Student: The target is a DUF305 domain-containing protein from Nonomuraea, possibly just one domain of it: MGQTPQPTVASDVRFAEAMIPHHRQALEMTSLVDDRTTTPAIRLFARQIAAAQNPEIKTMTGWLAELGRTPPAEHEHGGPAAGYGMATEAEMNALRAAKGGAFDRLFLRLMTRHHEGAVKMAGEQLAAGRDQRMRLLAKDVYSGQSIEIARMRKVLDSLPA

The starting design is an 81-residue minibinder: VDREALALIELYHKFEDPSLEDEEIFFNFWLKVRKGGIAPLRALRQLYREYKAKGASPEALAFIRRLYRIAREMGMPDVNQ

Co-folded model of the target and the binder:
């Protein structure tokens, strides 16, 4: 029998289990950038998204492991992240095939929608979650990705149609 | 939603047409506040000193000063809560 349980509720677990595959897809999208575009703003987004989201995945997977839970498998699609702006397999294939300006526009559109889903999920965690580590992570997601959404929209608006 | 998170979003939106370098500076500021746990006005003073020590352009240093002025006008904290 362990120590007195932390004030963790089911919504905290659902948040981590949904956000991990959500973040992993964002990292997959950023991994496509170096080979497909030289646009400085896009390459900066890729570096900054990866810099923020890699440690967040480690926090969430470590937190689930502390609870005795197995983190979501890599490359698992759908599941609890469904409805939070995940790119479909067709959209990921389209992104993999695109280059240059076509890649830039598609990347910005897909990543903006993806970020909007993360902000929604973080807002739900801040409303219902109780675990302080997951709430701190949700605050980081909410502020950082809201700003990234604004930044990505500005770059998209500046690109030719 | 967290007051500091909303204030950071609001502060970002005070800038109509930030350059790519301005965007990088803002991200480094966000890192100091959110990941470093440093109060916003203190984070901006640290950022200014770091950029000045690295020989940053007058434009970069001016952007940090504008961030500080606007953050102060918004009432953002100078000390950790």
């Amino acid at each position: 029998m362990g120590q007195t349980p932390q004030p963790t509720v089911a919504s905290d677990v659902r948040f981590a289990e949904a956000m991990i595959p959500h973040h992993r897809q964002a990292l997959e999208m950023t991994s496509l950038v170096d080979d497909r575009t030289t646009t400085p703003a896009i390459r900066l987004f890729a570096r900054q998204i990866a810099a923020a989201q890699n440690p967040e995945i480690k926090t969430m997977t470590g937190w689930l492991a502390e609870l005795g839970r197995t983190p979501p498998a890599e490359h698992e699609h759908g599941g609890p992240a469904a409805g939070y702006g995940m790119a479909t397999e067709a959209e990921m294939n389209a992104l993999r095939a695109a280059k240059g300006g076509a890649f830039d526009r598609l990347f910005l559109r897909l990543m903006t929608r993806h970020h909007e889903g993360a902000v929604k999920m973080a807002g739900e965690q801040l409303a219902a979650g109780r675990d302080q580590r997951m709430r701190l992570l949700a605050k980081d997601v909410y502020s950082g990705q809201s700003i990234e959404i604004a930044r990505m929209r500005k770059v998209l608006d500046s690109l030719p149609a | 939603v967290d007051r500091e998170a909303l204030a950071l979003i609001e502060l970002y939106h005070k800038f109509e047409d930030p350059s790519l370098e301005d965007e990088e500076i803002f991200f480094n500021f966000w890192l100091k506040v959110r990941k470093g746990g440093i109060a916003p006005l203190r984070a901006l003073r640290q950022l200014y000193r770091e950029y000045k020590a690295k020989g940053a352009s007058p434009e970069a240093l001016a952007f940090i000063r504008r961030l500080y002025r606007i953050a102060r006008e918004m009432g953002m904290p100078d000390v950790n809560q």

Where do they meet?

Tutor: On a helical surface of the target, including stretches from Pro40 to Glu56 and Lys139 to Lys154. The binder faces it mainly with its first two helices. Nothing here is measured, and every structure and outcome is a computed prediction.

Student: Is p.Leu8Val a predicted upgrade over the starting design?

Tutor: No, it's a sideways move. Leucine and valine both only graze the target's Ile147 from binder helix 1, so shortening the side chain probably sacrifices little. Leu8 stays.

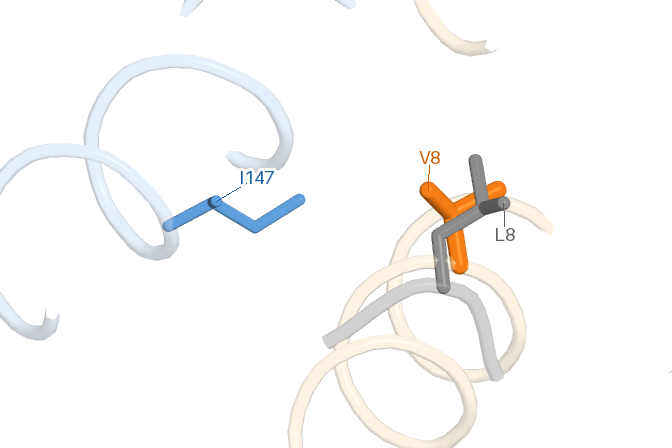
The p.Leu8Val swap beside target Ile147, with the old side chain gray, the new one orange and target residues blue. Dashes in these pictures mark polar contacts in a single prediction; the text goes by what most predictions agree on, which may be fewer bonds.

Student: Would you expect p.Leu44Ala, in binder helix 3, to loosen the hold?

Tutor: No, it tightens the predicted hold, and this variant becomes the working design. Neither side chain has a lasting contact with the target, so the effect is presumably indirect. Elsewhere, binder Leu8, Arg34 and Lys35 gain packing against target Ser143, Asp140 and Glu56, respectively, while binder Tyr12 leaves Ala150.

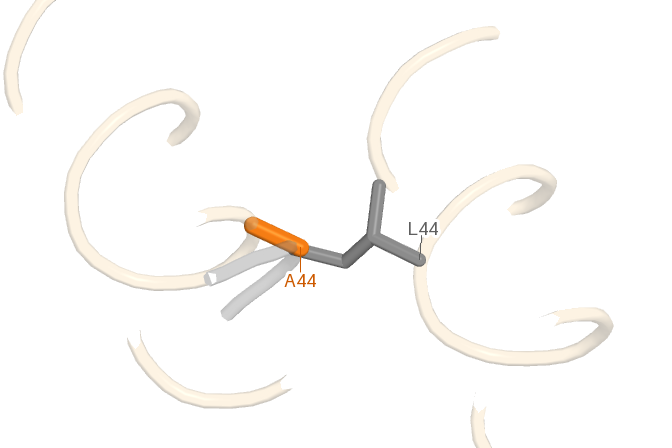
The p.Leu44Ala swap, with no target residue near enough to draw.

Student: What does p.Phe27Met do to affinity?

Tutor: It reduces predicted affinity, so Phe27 stays. In helix 2, the ring rests against target Gln48. Methionine keeps that contact and also reaches Ile147 and Arg151, but touching more residues need not mean fitting better. A rigid, flat ring may suit this spot more than a flexible chain.

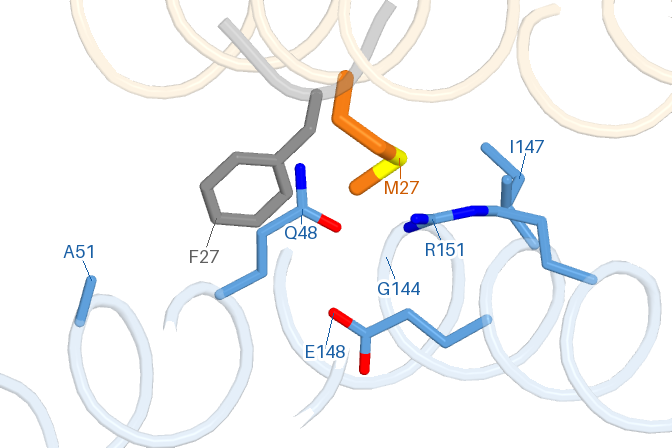
The p.Phe27Met swap among target residues including Gln48, Ile147 and Arg151.

Student: Is p.Ala5Lys an upgrade over the working design?

Tutor: No, it's a large predicted downgrade, and we drop it. Ala5, in helix 1, sits against target Ser143. The lysine variant has no reliable modelled placement, so its contacts are unknown. A long, positive side chain near the target's own Lys139 is a plausible problem.

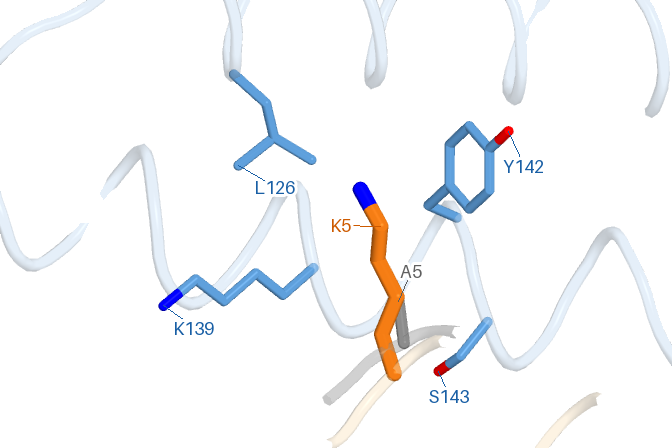
The p.Ala5Lys swap with target Leu126, Lys139, Tyr142 and Ser143.

Student: Should p.Glu4Met loosen the hold?

Tutor: No, the modelled hold is about the same, and Glu4 remains. This helix 1 glutamate forms a salt bridge with target Lys139, whereas methionine finds no stable partner. The bridge seems dispensable, perhaps because binder Asp2 also pairs with that lysine.

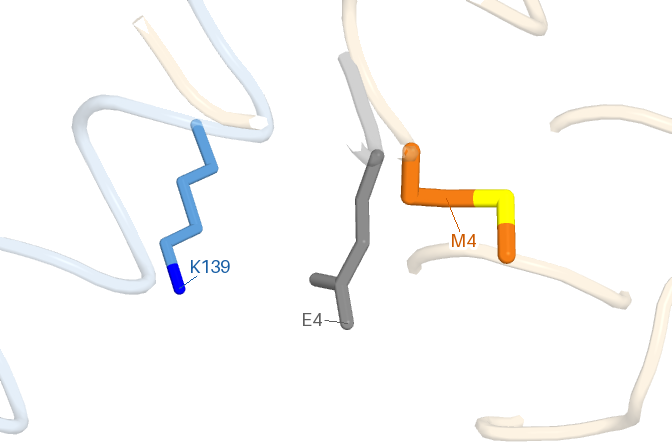
The p.Glu4Met swap near target Lys139.

Student: How does p.Lys35Ile affect affinity?

Tutor: Predicted affinity falls sharply, so we keep Lys35. From helix 2, it forms salt bridges with target Glu56 and Asp140. Isoleucine is shorter and uncharged, and merely brushes Asp140. This acidic patch appears to need a positive partner with some reach.

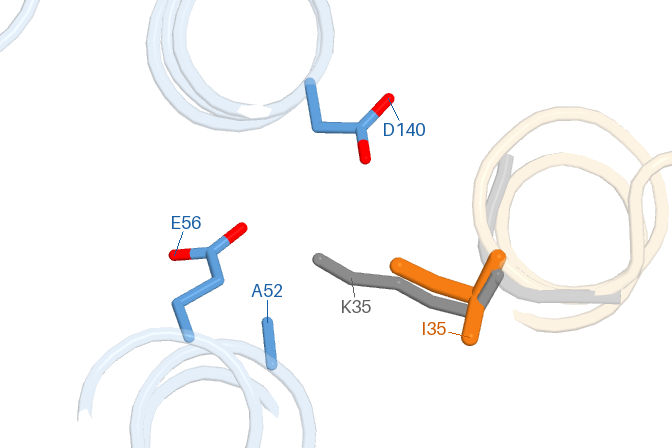
The p.Lys35Ile swap with target Ala52, Glu56 and Asp140.

Student: Does p.Leu20His upgrade the binding?

Tutor: No, the prediction is a severe downgrade, and Leu20 stays. It lies in helix 2 against the target's Pro40, Ala41 and Leu44, all nonpolar. Histidine keeps the last two but loses Pro40, and its polar ring is probably a poor match for so greasy a patch.

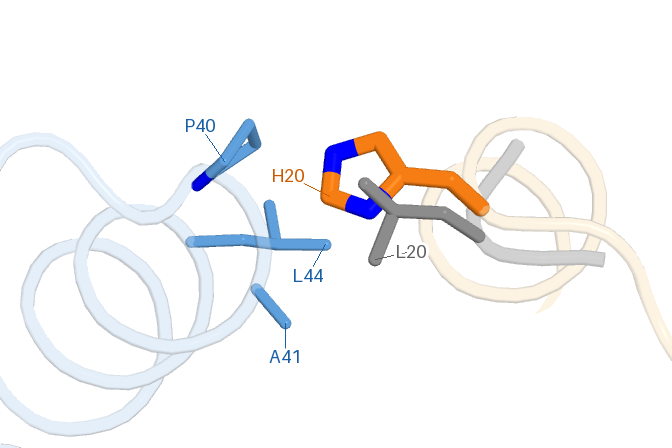
The p.Leu20His swap against target Pro40, Ala41 and Leu44.

Student: Would you expect a looser hold from p.Val1Phe?

Tutor: Yes, the computed hold loosens, so we retain Val1. At the tip of the binder's opening loop, valine touches target Tyr142. Phenylalanine adds Gly123 and Leu126, while binder Leu8 loses its packing on Ser143. The larger ring might nudge helix 1, though the contacts don't clearly explain the loss.

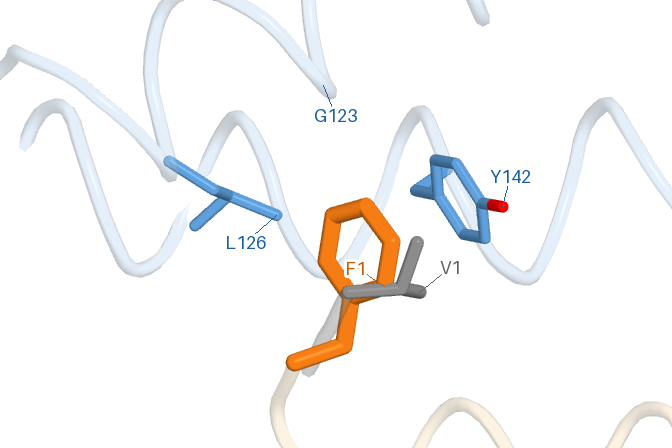
The p.Val1Phe swap with target Gly123, Leu126 and Tyr142.

Student: What happens to affinity with p.Tyr12Lys?

Tutor: It is predicted to drop steeply, and the swap is discarded. Tyr12, in helix 1, lies against target Ile147 and Arg151, where a ring can cover both a hydrophobic side chain and arginine's flat surface. The lysine variant cannot be placed with confidence. Losing the ring and bringing a positive charge toward Arg151 could both hurt.

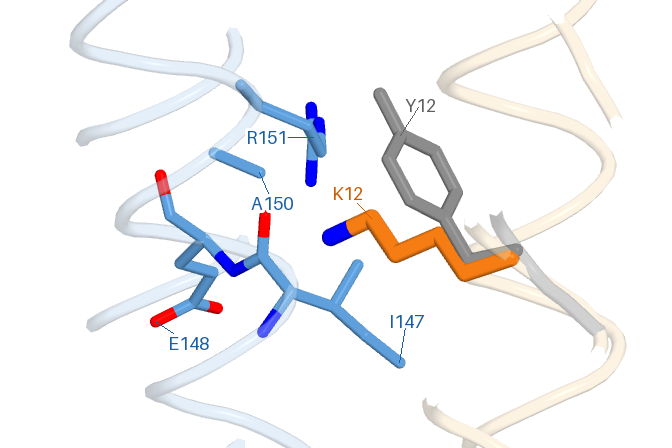
The p.Tyr12Lys variant laid onto the earlier design's pose, with target Ile147, Glu148, Ala150 and Arg151.

Student: And is p.Tyr12Trp an upgrade?

Tutor: No, it's another large predicted downgrade, again without a trustworthy pose, so Tyr12 stays. Being aromatic is evidently not enough. Tryptophan may be too bulky beside target Ile147 and Arg151, or tyrosine's hydroxyl may matter.

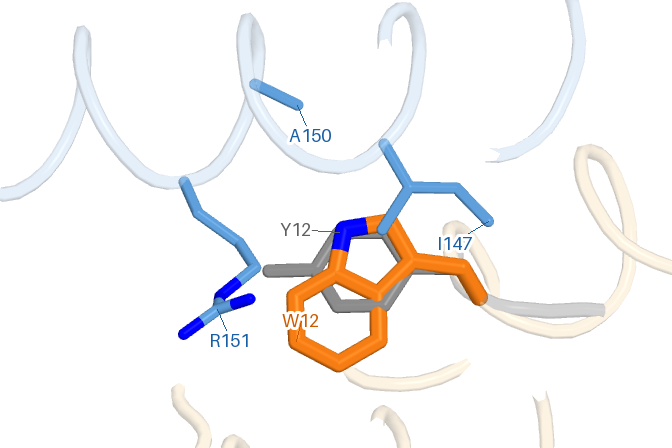
The p.Tyr12Trp variant overlaid on the earlier design's pose, with target Ile147, Ala150 and Arg151.

Student: Would p.Arg34Gln loosen the hold?

Tutor: No, the modelled hold tightens, and this is the new working design. Arg34, in helix 2, packs against target Asp140 and forms a salt bridge with it. Glutamine gives up the bridge but keeps the packing, adds contact with Lys139 and hydrogen-bonds to Ser143. A smaller, neutral amide may fit better here, and it removes a positive charge from beside Lys139.

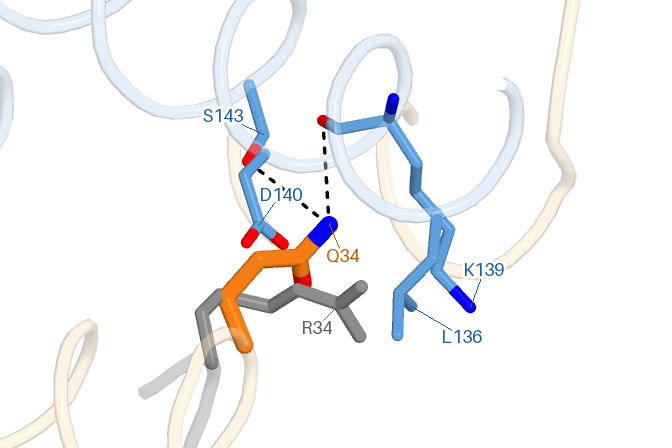
The p.Arg34Gln swap with target Leu136, Lys139, Asp140 and Ser143.

Student: What does p.Leu6Pro do to affinity?

Tutor: It lowers the computed affinity, so Leu6 stays. Leucine only skims target Tyr142, and proline has no consistent contact. Proline also lacks the backbone hydrogen that helices use for bonding, so it may distort helix 1 just behind residues that meet the target.

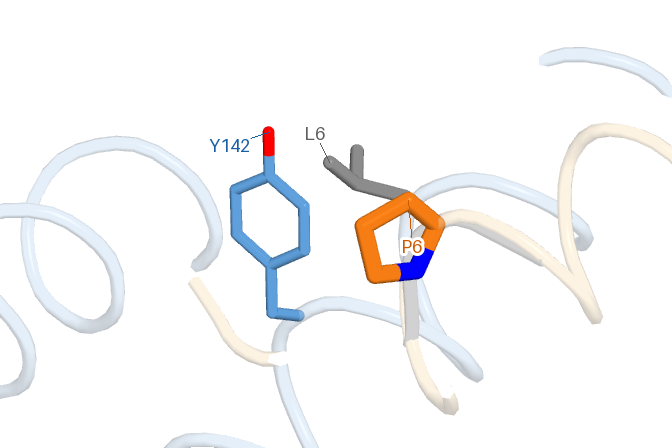
The p.Leu6Pro swap near target Tyr142.

Student: Is p.Ala5Leu an upgrade?

Tutor: No, it's predicted to be a sideways move, and we don't adopt it. Ala5 now only lightly touches target Lys139 and Ser143, while leucine presses against both and Tyr142. Binder Gln34 gains a hydrogen bond to Asp140, but binder Asp2 and Gln34 stop packing against Lys139, and Glu4 loses its salt bridge. Gains and losses may cancel.

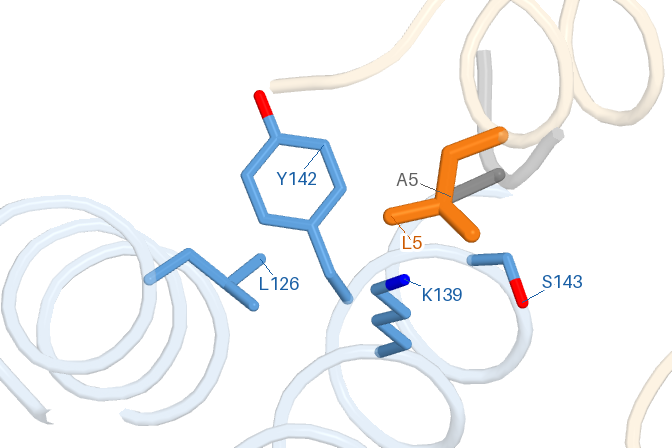
The p.Ala5Leu swap with target Leu126, Lys139, Tyr142 and Ser143.

Student: Do you expect p.Gln34Trp to loosen the hold?

Tutor: Yes, it loosens greatly in the prediction, so Gln34 remains. Tryptophan preserves the contacts with target Lys139 and Asp140, still hydrogen-bonds to Ser143, and even reaches Leu136. Binder Glu4 loses its salt bridge, but that looked dispensable earlier. The contacts don't explain this result, though a bulky ring may sit badly among these charged groups.

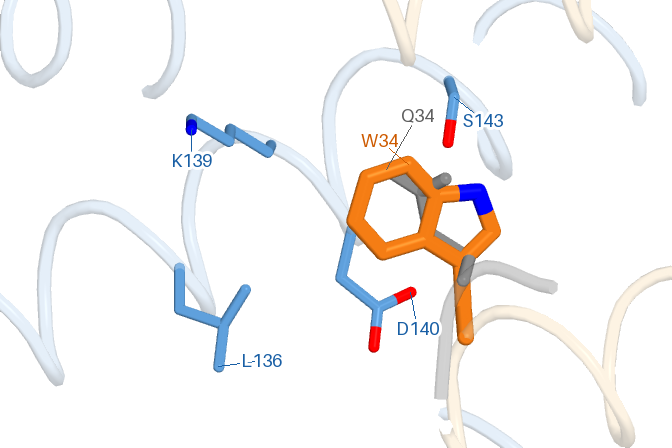
The p.Gln34Trp swap with target Leu136, Lys139, Asp140 and Ser143.

Student: Where does p.Phe27Leu leave affinity?

Tutor: Far lower, by prediction, and we keep Phe27. Leucine still meets target Gln48, but other contacts shift: binder Leu20 loses target Leu44 and binder Gln34 loses Lys139, while binder Phe15 gains a backbone hydrogen bond to Lys154. Taken with the methionine result, this suggests the ring helps seat helix 2.

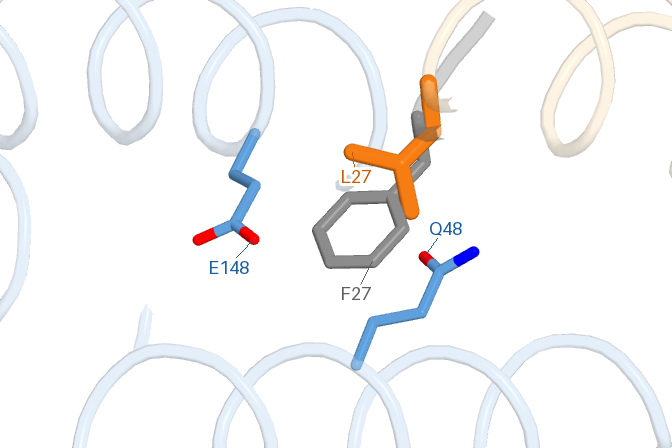
The p.Phe27Leu swap with target Gln48 and Glu148.

Student: Does p.Ala5Val count as an upgrade?

Tutor: Yes, it's a predicted upgrade and becomes the working design. Valine turns alanine's light touch into packing against target Lys139, Tyr142 and Ser143. As with leucine, binder Gln34 gains its hydrogen bond to Asp140 and Glu4 loses its bridge. This time, though, Asp2 and Gln34 stay packed against Lys139. Valine seems large enough to fill the space without displacing its neighbors.

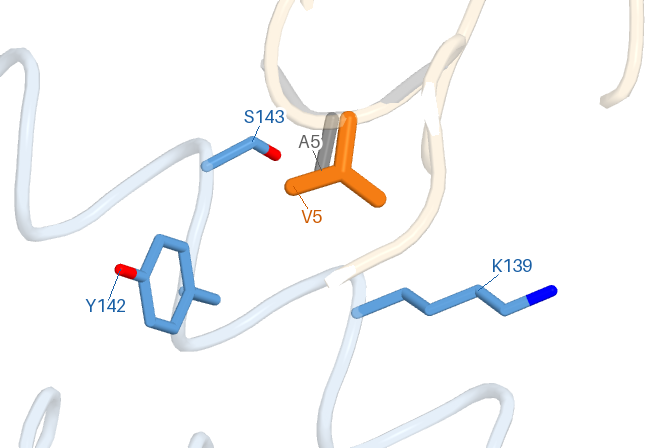
The p.Ala5Val swap against target Lys139, Tyr142 and Ser143.

Student: Would the hold loosen with p.Tyr12Val?

Tutor: Yes, the expected loosening is severe, so Tyr12 stays. Tyrosine here spans target Ile147, Ala150 and Arg151, and the valine variant yields no dependable pose. Valine is probably too short to cover that surface. With lysine and tryptophan also faring badly, tyrosine's particular shape seems important.

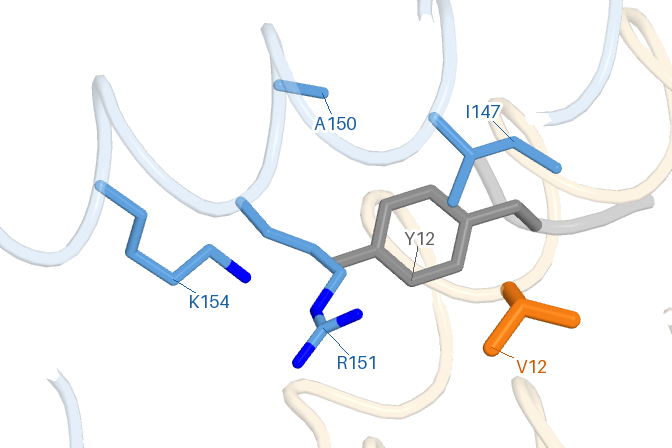
The p.Tyr12Val variant set onto the earlier design's pose, with target Ile147, Ala150, Arg151 and Lys154.

Student: What is the effect of p.Glu24Tyr on affinity?

Tutor: A large predicted reduction, so Glu24 is kept. From helix 2, it lies against target Leu44 and forms a salt bridge with Arg47. Tyrosine preserves the packing but cannot supply the negative charge, which is the likeliest cause of the loss.

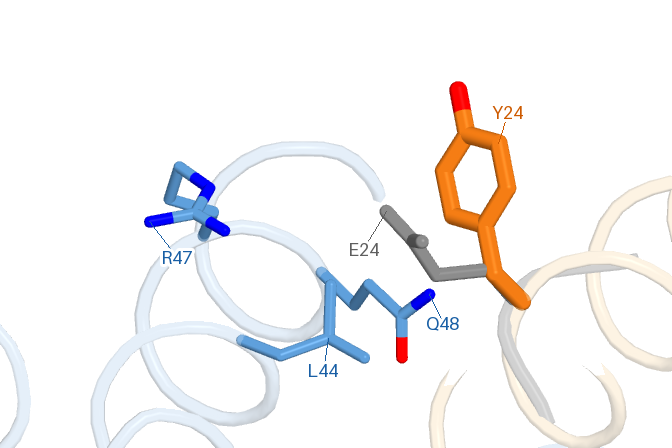
The p.Glu24Tyr swap with target Leu44, Arg47 and Gln48.

Student: Which design comes out best overall?

Tutor: The one carrying p.Ala5Val, p.Arg34Gln and p.Leu44Ala. It is predicted to bind far better than the start, and its interface is modelled with confidence.

Its sequence is: VDREVLALIELYHKFEDPSLEDEEIFFNFWLKVQKGGIAPLRAARQLYREYKAKGASPEALAFIRRLYRIAREMGMPDVNQ

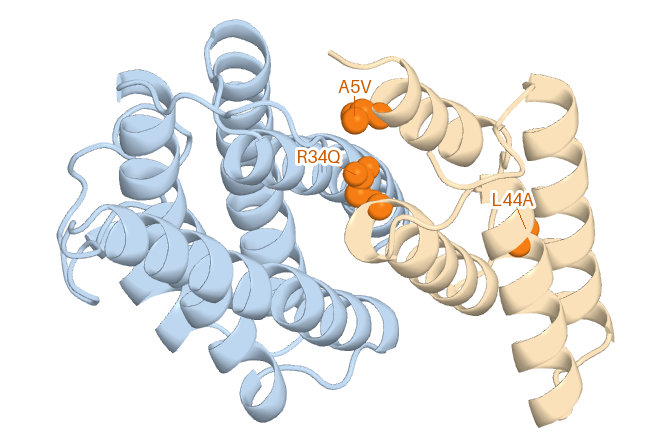
The whole final complex, with the target pale blue, the binder pale orange and the side chains that differ from the start as orange spheres.

Student: So what does this target want from a binder?

Tutor: On binder helix 1, the predictions favor a compact hydrophobic residue at position 5, against target Lys139, Tyr142 and Ser143, and tyrosine at 12, across Ile147, Ala150 and Arg151. On helix 2, they favor nonpolar leucine at 20 for the Pro40 patch, a negative charge at 24 for Arg47, and phenylalanine at 27 against Gln48. Further along, they favor glutamine at 34, bonding to Asp140 and Ser143, and lysine at 35, between Glu56 and Asp140. Away from the interface, alanine is preferred to leucine at 44.

Binder Asp2, Ile9, Glu23 and Trp30 also contact the target, but no variant tests them. The predictions argue against lysine at 5, proline at 6, bulky rings at 1 and 34, and removing the charges at 24 and 35. Extra contacts alone do not ensure a gain, and each side chain's size and charge appear to matter more.